Engineer: The target is a thioesterase from Chloroflexota: MTQMLELNQITQLPRFHRINIPQEYLDVMGHMNIRHYMGIFDDAAWDFFASFGMTQAYYDDTSGGAFALEQHICYLAEVHVGETVAIYTRVIGRSAKRIHFIHFMINETTGKLAATLEVLGSHVNREIRRTSPFPPGIAAQIDQILAEQDQLGWDAPICGVLKP

The starting nanobody is: EVQLQASGGGLVQAGGSLRLSCAASRSDSPNVIMGWYRQAPGKQRELVASINIYRIPNYPDSVKGRFAISRDNAENTVYLQMNSLKPEDTAVYYCNTQRGRDGEFWGQGTQVTVSS

Computed backbone of the complex, before any changes:
């Protein structure tokens, strides 16, 4: 049984990106090209990772990095040039090396949930070019976020096959 | 350009309280971390308190238990409640925001003076 999420539930989450859709994003079908959904989500992901300590300084000062391993995207409503979308993000879980999270794209102009992107990502050590555990400080910050977001009282609409 | 508007400073007797507030201008980039720093004459600027977008605060030992930081994400505003003030808390207090990929931004400062 799937419960419908309301916008006021999603907007309890932090907002990591907001953009007015420019003419360059238009597809021949008259709406935003699907490639730009992923770009907007990727822009949000940079600030999301910064929120638990994986900042530009972290990447510059350490060997740490991040890769997306698996993603599940749902396109729920069309987005058009001139509309404004915002990305809200929830942490779902983690393991020693992996983080599981979901982005919600809210169309502020239409009041609709336009898309979701569920992500399984991994911390990596760029010097040895292998996946690696999150540093303890970063892991602790992710766990604090999980504890806070466990109190939201609603379930994220996950696909069921992405496992951290 | 990000604008940070701070208020609430002033003169207070030792043992007193002040509440600082700082509103950041609206932006498409998130205020990932907001905070308060202070600088007394002849000293380096030092962290007083910071608070991330999840409202998790961080305090140095010098103010822990006396100061409380909070934020309102919808209003892009950070607050600092300062209790049990001491003369050594006298400084210019600056608010700050880290806006992810857009970088770091500072307010103009507000004077806090704690008299004996």

Where does it sit?

Analyst: Numbering each chain sequentially, the binder's CDR1 meets the target's Arg15, Phe16, Arg18, Asp47 and Ser51. CDR2 lies against Pro14, Phe16, Ser51, Gln144 and Ile145, and CDR3 reaches Asp43, Trp46 and Asp47 on a helix. Every structure and change in binding here is computed, not measured.

Engineer: Would mutating the binder's aspartate 28 to tyrosine, in CDR1, make a stronger or weaker candidate?

Analyst: Weaker, the prediction suggests. Tyrosine still touches the target's Arg18 but forms no salt bridge, and binder Ser27 loses its backbone hydrogen bond to target Arg15. The ring apparently cannot replace those polar contacts.

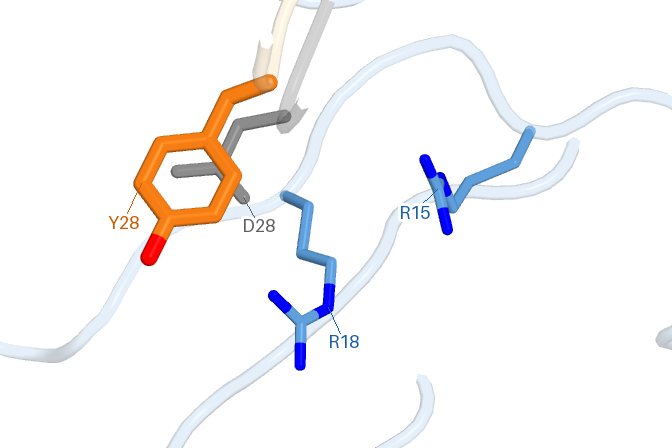
Aspartate 28 to tyrosine near Arg15 and Arg18, with the old side chain gray, the new one orange and target residues blue. Only one of the repeated predictions is pictured each time, with dashes for its possible hydrogen bonds; a bond that most other predictions lack is treated as absent in the text.

Engineer: Is aspartate 28 to asparagine likely to gain or lose affinity?

Analyst: Likely neither; predicted affinity holds. The salt bridge goes, but asparagine hydrogen-bonds to the backbone of target Arg18 through both side chain and backbone, which may compensate. The working design remains the starting one.

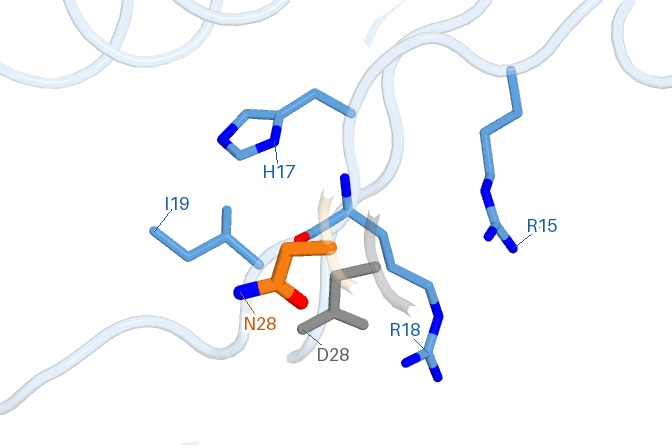
Aspartate 28 to asparagine beside target Arg15, His17 and Arg18.

Engineer: With proline 30 to glutamate and, in CDR3, arginine 101 to lysine, would you expect a stronger or weaker binder?

Analyst: Weaker, as modelled. Glu30 gains a salt bridge to target Arg15 but leaves Asp47. Lys101 keeps the target's Asp43 and Trp46 but loses the backbone hydrogen bond to Asp47, and binder Ser27 releases Arg15. Either mutation could be responsible.

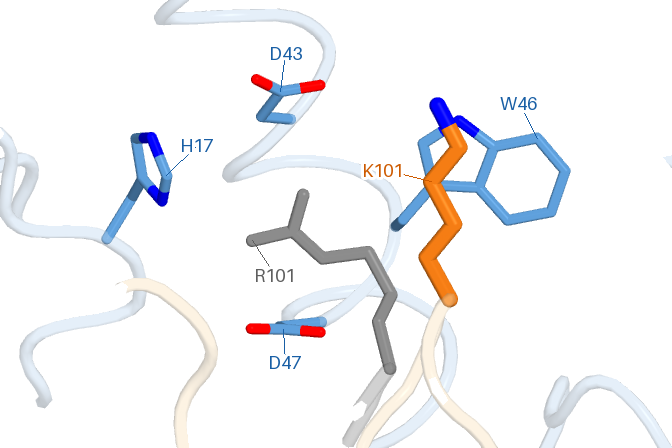
Arginine 101 to lysine beside target Asp43, Trp46 and Asp47.

Engineer: Would arginine 26 to isoleucine with aspartate 28 to glycine be a stronger or weaker candidate?

Analyst: Weaker, it seems from the prediction. Neither residue at 26 holds a steady contact. Gly28 bonds to the backbone of target Arg18, but the side-chain contacts vanish, as does binder Ser27's bond to Arg15. Position 28 may need a short polar side chain.

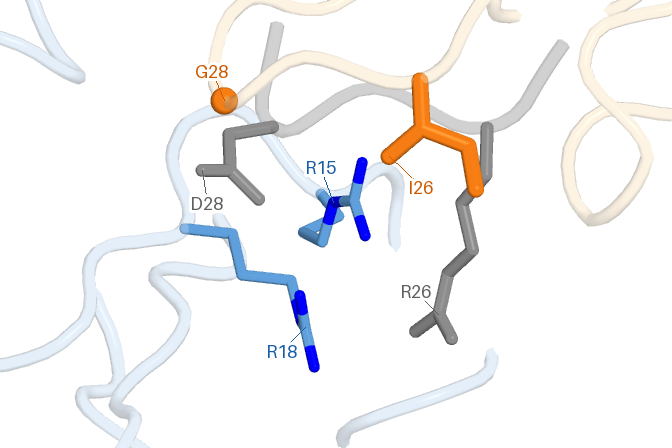
Aspartate 28 to glycine and arginine 26 to isoleucine, with target Arg15 and Arg18.

Engineer: Assess aspartate 28 to serine with, in CDR2, tyrosine 54 to isoleucine.

Analyst: It is predicted to lose a great deal of affinity. Asp28 pairs with target Arg18, while Tyr54 covers Pro14, Ser51 and Ile145 and hydrogen-bonds to Ser51. The variant has no reliable placement, so its contacts cannot tell us which replacement matters.

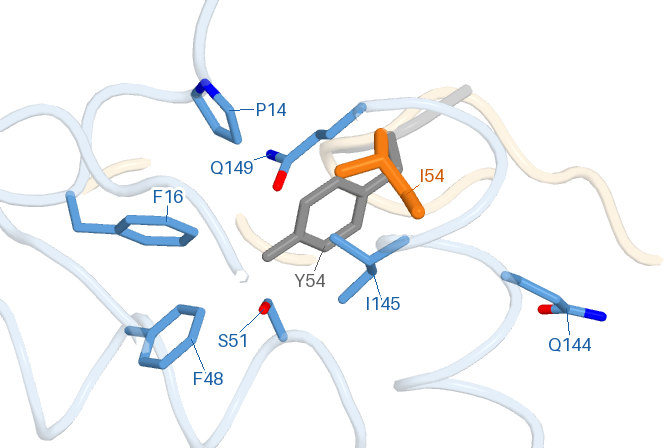
Tyrosine 54 to isoleucine among target Pro14, Phe16, Ser51 and Ile145.

Engineer: If we change valine 32 to proline, in CDR1, is the result stronger or weaker?

Analyst: Stronger in the prediction, and it becomes the working design. Valine touches only the target's Ser51; proline rests on Asp47, Ala50 and Ser51. The binder shifts: its Asp28 replaces Ser27 in bonding to target Arg15, its Asn52 bonds to Ser51's backbone, and its Tyr54 reaches Phe16, while its Pro30 leaves Phe16 and Asp47. The compact, rigid ring probably seats the loop against the helix.

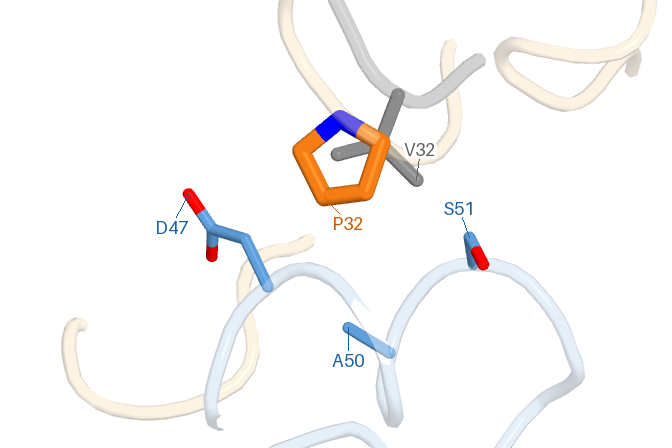
Valine 32 to proline against target Asp47, Ala50 and Ser51.

Engineer: Would glycine 100 to threonine, in CDR3, be a stronger or weaker candidate?

Analyst: Weaker, going by the model. Threonine touches the target's Trp46 and Tyr59 but gives up glycine's backbone hydrogen bond to Asp47. The loop may depend on glycine's small size and flexibility.

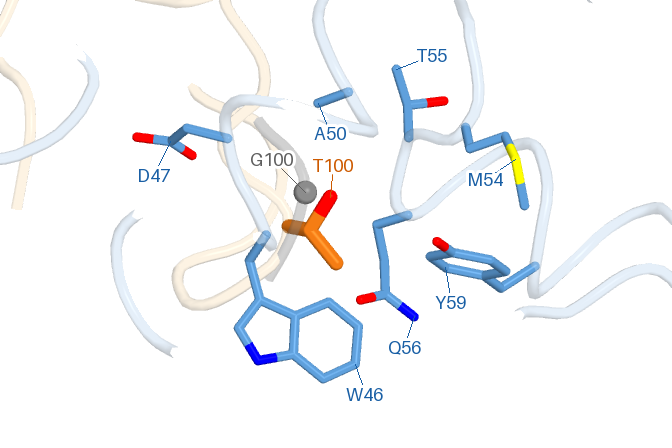
Glycine 100 to threonine near target Trp46, Asp47 and Tyr59.

Engineer: Does isoleucine 56 to glycine with glycine 100 to phenylalanine gain or lose affinity?

Analyst: A large loss is predicted. It strips the CDR2 side chain resting on target Gln144 and adds a ring where Gly100 bonds to Asp47. No dependable pose emerges, so lost packing and crowding are only guesses.

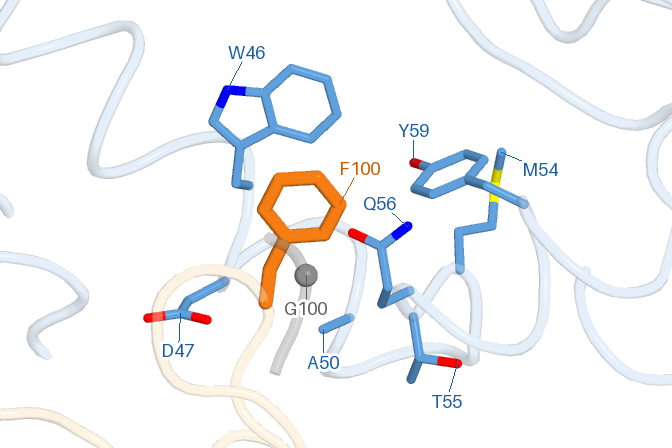
Glycine 100 to phenylalanine near target Trp46, Asp47 and Tyr59.

Engineer: How would you call tyrosine 54 to valine with isoleucine 56 to glutamine?

Analyst: Weaker, as predicted. Gln56 still meets target Gln144, but Val54 touches Ile145 and Glu148 instead of spanning Pro14, Phe16, Ser51 and Ile145. Binder Asn52 loses its hydrogen bond, and binder Ile53 moves from Phe16 to Ser51. Valine may be too small, though it is not tested alone.

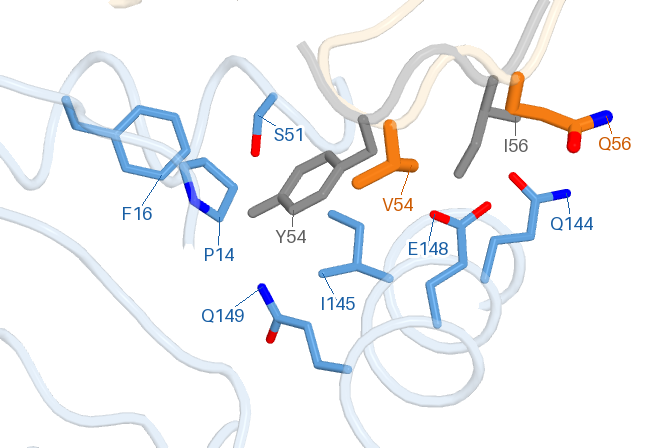
Tyrosine 54 to valine and isoleucine 56 to glutamine, with target Pro14, Phe16, Gln144 and Ile145.

Engineer: Would proline 32 to asparagine be a stronger or weaker candidate?

Analyst: Weaker, the model suggests. Asparagine only grazes the target helix that proline rests on. The binder shifts and the contacts that came with proline revert, supporting the idea that the ring sets the pose.

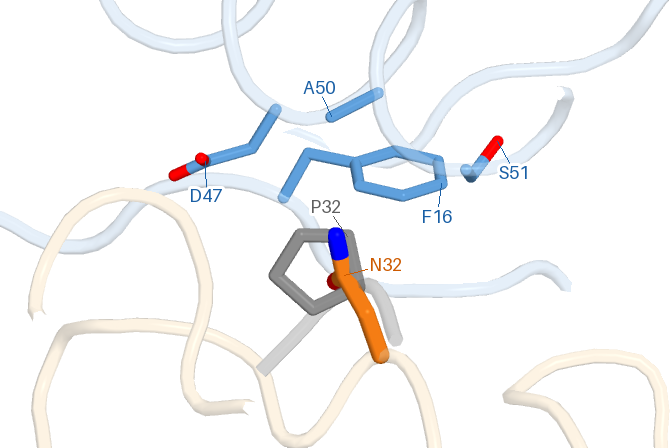
Proline 32 to asparagine near target Phe16, Asp47, Ala50 and Ser51.

Engineer: Assess aspartate 28 to asparagine together with serine 29 to alanine.

Analyst: It is predicted to gain affinity, and both mutations enter the working design. Asn28 adds hydrogen bonds to the target's His17 and Arg18 backbone. Ala29 settles onto Phe16, which serine only brushes, and binder Arg99 packs against Asp47. A methyl group plausibly suits that aromatic ring. Asparagine alone is neutral in the earlier pose, but that does not isolate alanine's share here.

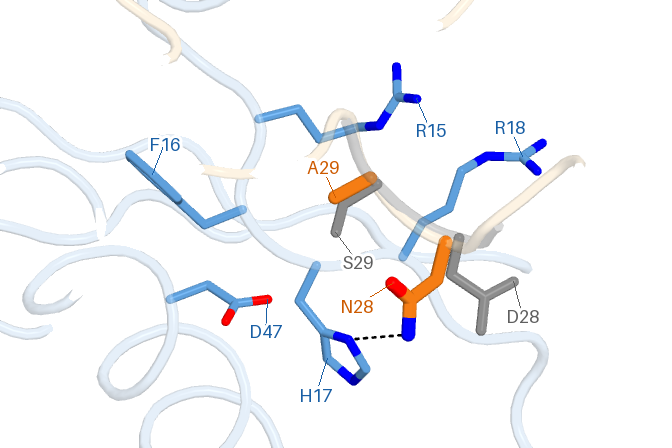
Aspartate 28 to asparagine and serine 29 to alanine, beside target Phe16, His17 and Arg18.

Engineer: With proline 32 to alanine, would you expect a stronger or weaker binder?

Analyst: Weaker, by prediction. Alanine keeps the target's Ala50 and Ser51 but misses Asp47. Binder Pro30 returns to Phe16 and Asp47, while binder Ala29 leaves Phe16 and Arg99 loses its salt bridge to Asp47. Smallness alone seems insufficient.

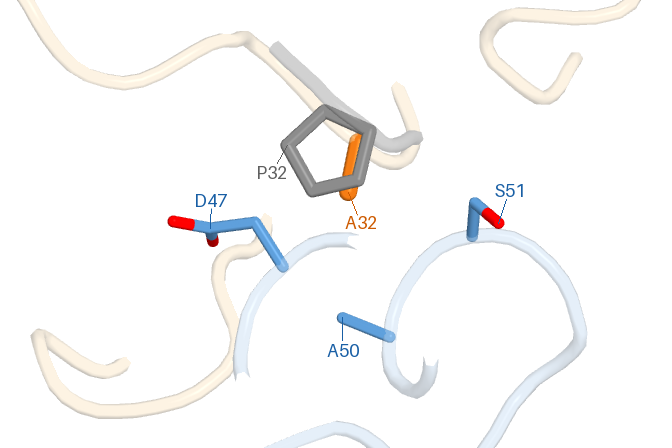
Proline 32 to alanine against target Asp47, Ala50 and Ser51.

Engineer: Would tyrosine 54 to arginine be a stronger or weaker candidate?

Analyst: Far weaker, the prediction suggests, with no trustworthy pose. Tyrosine covers the target's Pro14, Phe16, Ser51 and Ile145, a largely nonpolar patch that probably suits a broad ring better than a flexible, charged chain.

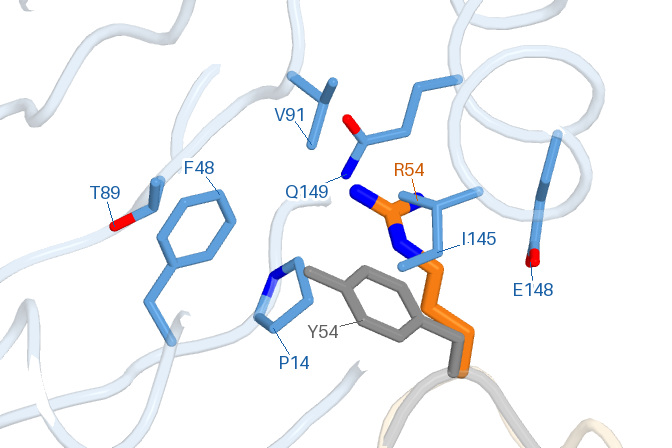
Tyrosine 54 to arginine, laid onto the earlier design's pose, near target Pro14, Phe48, Ile145 and Glu148.

Engineer: Is asparagine 31 to tryptophan with arginine 99 to glycine likely to gain or lose affinity?

Analyst: Likely to gain, as modelled, and this becomes the working design. Position 31 has no steady contact either way. Gly99 gives up arginine's salt bridge to target Asp47 and backbone bond to Gln56, and binder Gly100 also releases Gln56. However, binder Arg26 now pairs with Asp47 and Arg101 with Asp42, although binder Asp102 approaches the like-charged Asp47. Rearranged loops may explain the gain, but neither mutation can be credited alone.

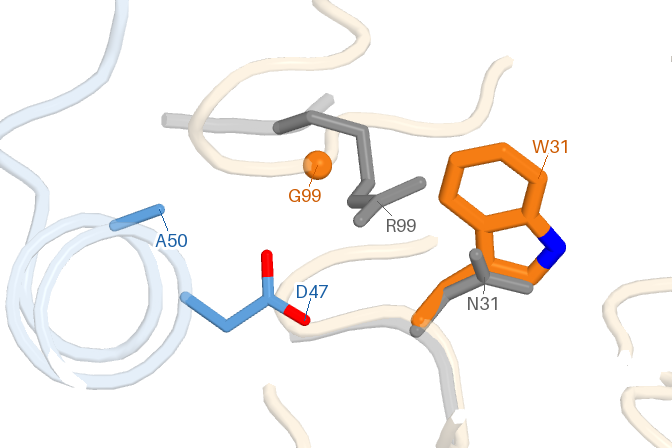
Arginine 99 to glycine and asparagine 31 to tryptophan, with target Asp47 and Ala50.

Engineer: How would you call alanine 29 to tyrosine with proline 32 to glutamine?

Analyst: Much weaker, in the prediction. Tyr29 still touches target Phe16, and Gln32 adds Phe16 to proline's contacts. Yet binder Asn28 loses its bonds to His17 and Arg18, and binder Tyr54 leaves Phe16. The extra bulk may push CDR1 off the target's strand.

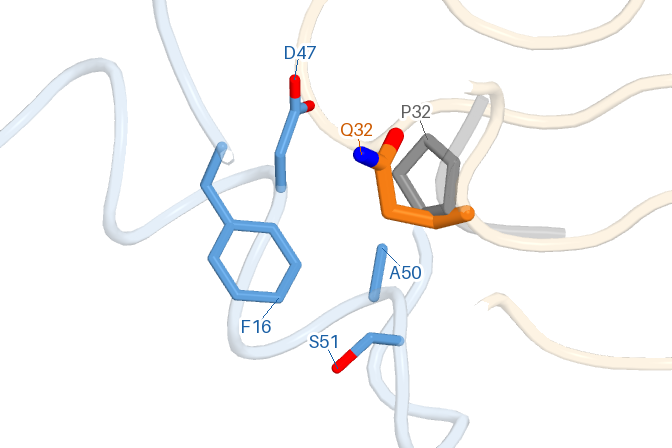
Proline 32 to glutamine near target Phe16, Asp47, Ala50 and Ser51.

Engineer: Would glycine 99 to tyrosine be a stronger or weaker candidate?

Analyst: Weaker, it seems from the model. Like glycine, tyrosine only skims the target's Asp47 and Ala50, and it also brushes Gln56. Binder Asp102 even moves away from Asp47, so the contacts do not explain the loss.

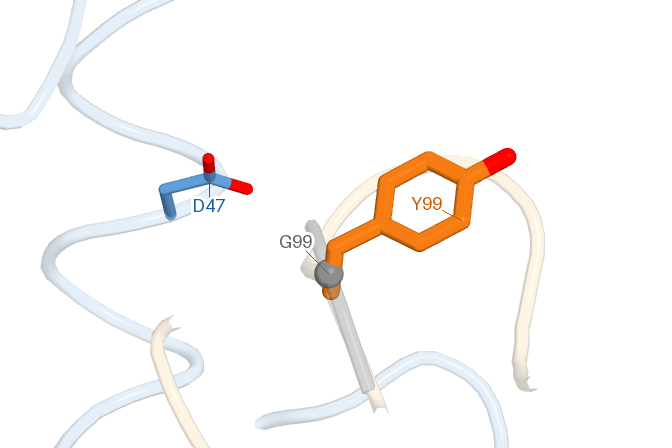
Glycine 99 to tyrosine near target Asp47.

Engineer: Assess alanine 29 to tyrosine with glycine 100 to tryptophan.

Analyst: A large affinity loss is predicted. Trp100 keeps the backbone bond to target Asp47 and adds Trp46, Thr55, Gln56 and Tyr59, while Tyr29 touches Phe16 and His17. But binder Arg101 loses Asp42, and binder Asn28 again loses its bonds to His17 and Arg18. That recurrence casts suspicion on Tyr29 without isolating it.

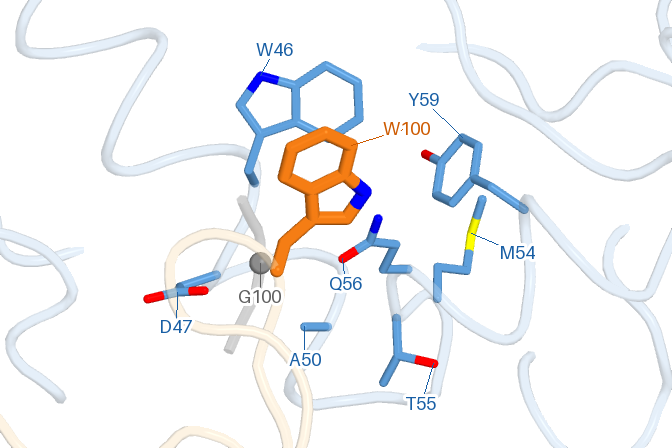
Glycine 100 to tryptophan among target Trp46, Asp47, Gln56 and Tyr59.

Engineer: Which design comes out best?

Analyst: The one carrying Asn28, Ala29, Trp31, Pro32 and Gly99, predicted to bind far better than the start, with a confidently modelled interface: EVQLQASGGGLVQAGGSLRLSCAASRSNAPWPIMGWYRQAPGKQRELVASINIYRIPNYPDSVKGRFAISRDNAENTVYLQMNSLKPEDTAVYYCNTQGGRDGEFWGQGTQVTVSS

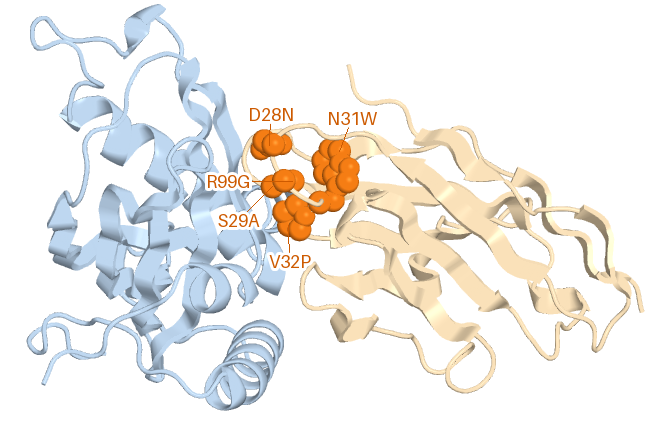
The final complex, with the target pale blue, the binder pale orange and side chains that differ from the start as orange spheres.

Engineer: What does this target want from a binder?

Analyst: In CDR1, the predictions favor a short polar residue at 28 hydrogen-bonding along target Arg15 to Arg18, a small one at 29 against Phe16, and proline at 32 on the helix. In CDR2, they favor tyrosine at 54 over the target's Pro14, Phe16 and Ile145, with the flanking isoleucines retained. In CDR3, they favor glycines at 99 and 100. Binder arginines at 26 and 101 complement the target's Asp42, Asp43 and Asp47.

They argue against replacing Pro32, shrinking or charging Tyr54, and adding bulk at 28, 29, 99 or 100, though some of that evidence comes from paired mutations. Extra contacts tend not to help when existing hydrogen bonds are lost along the way.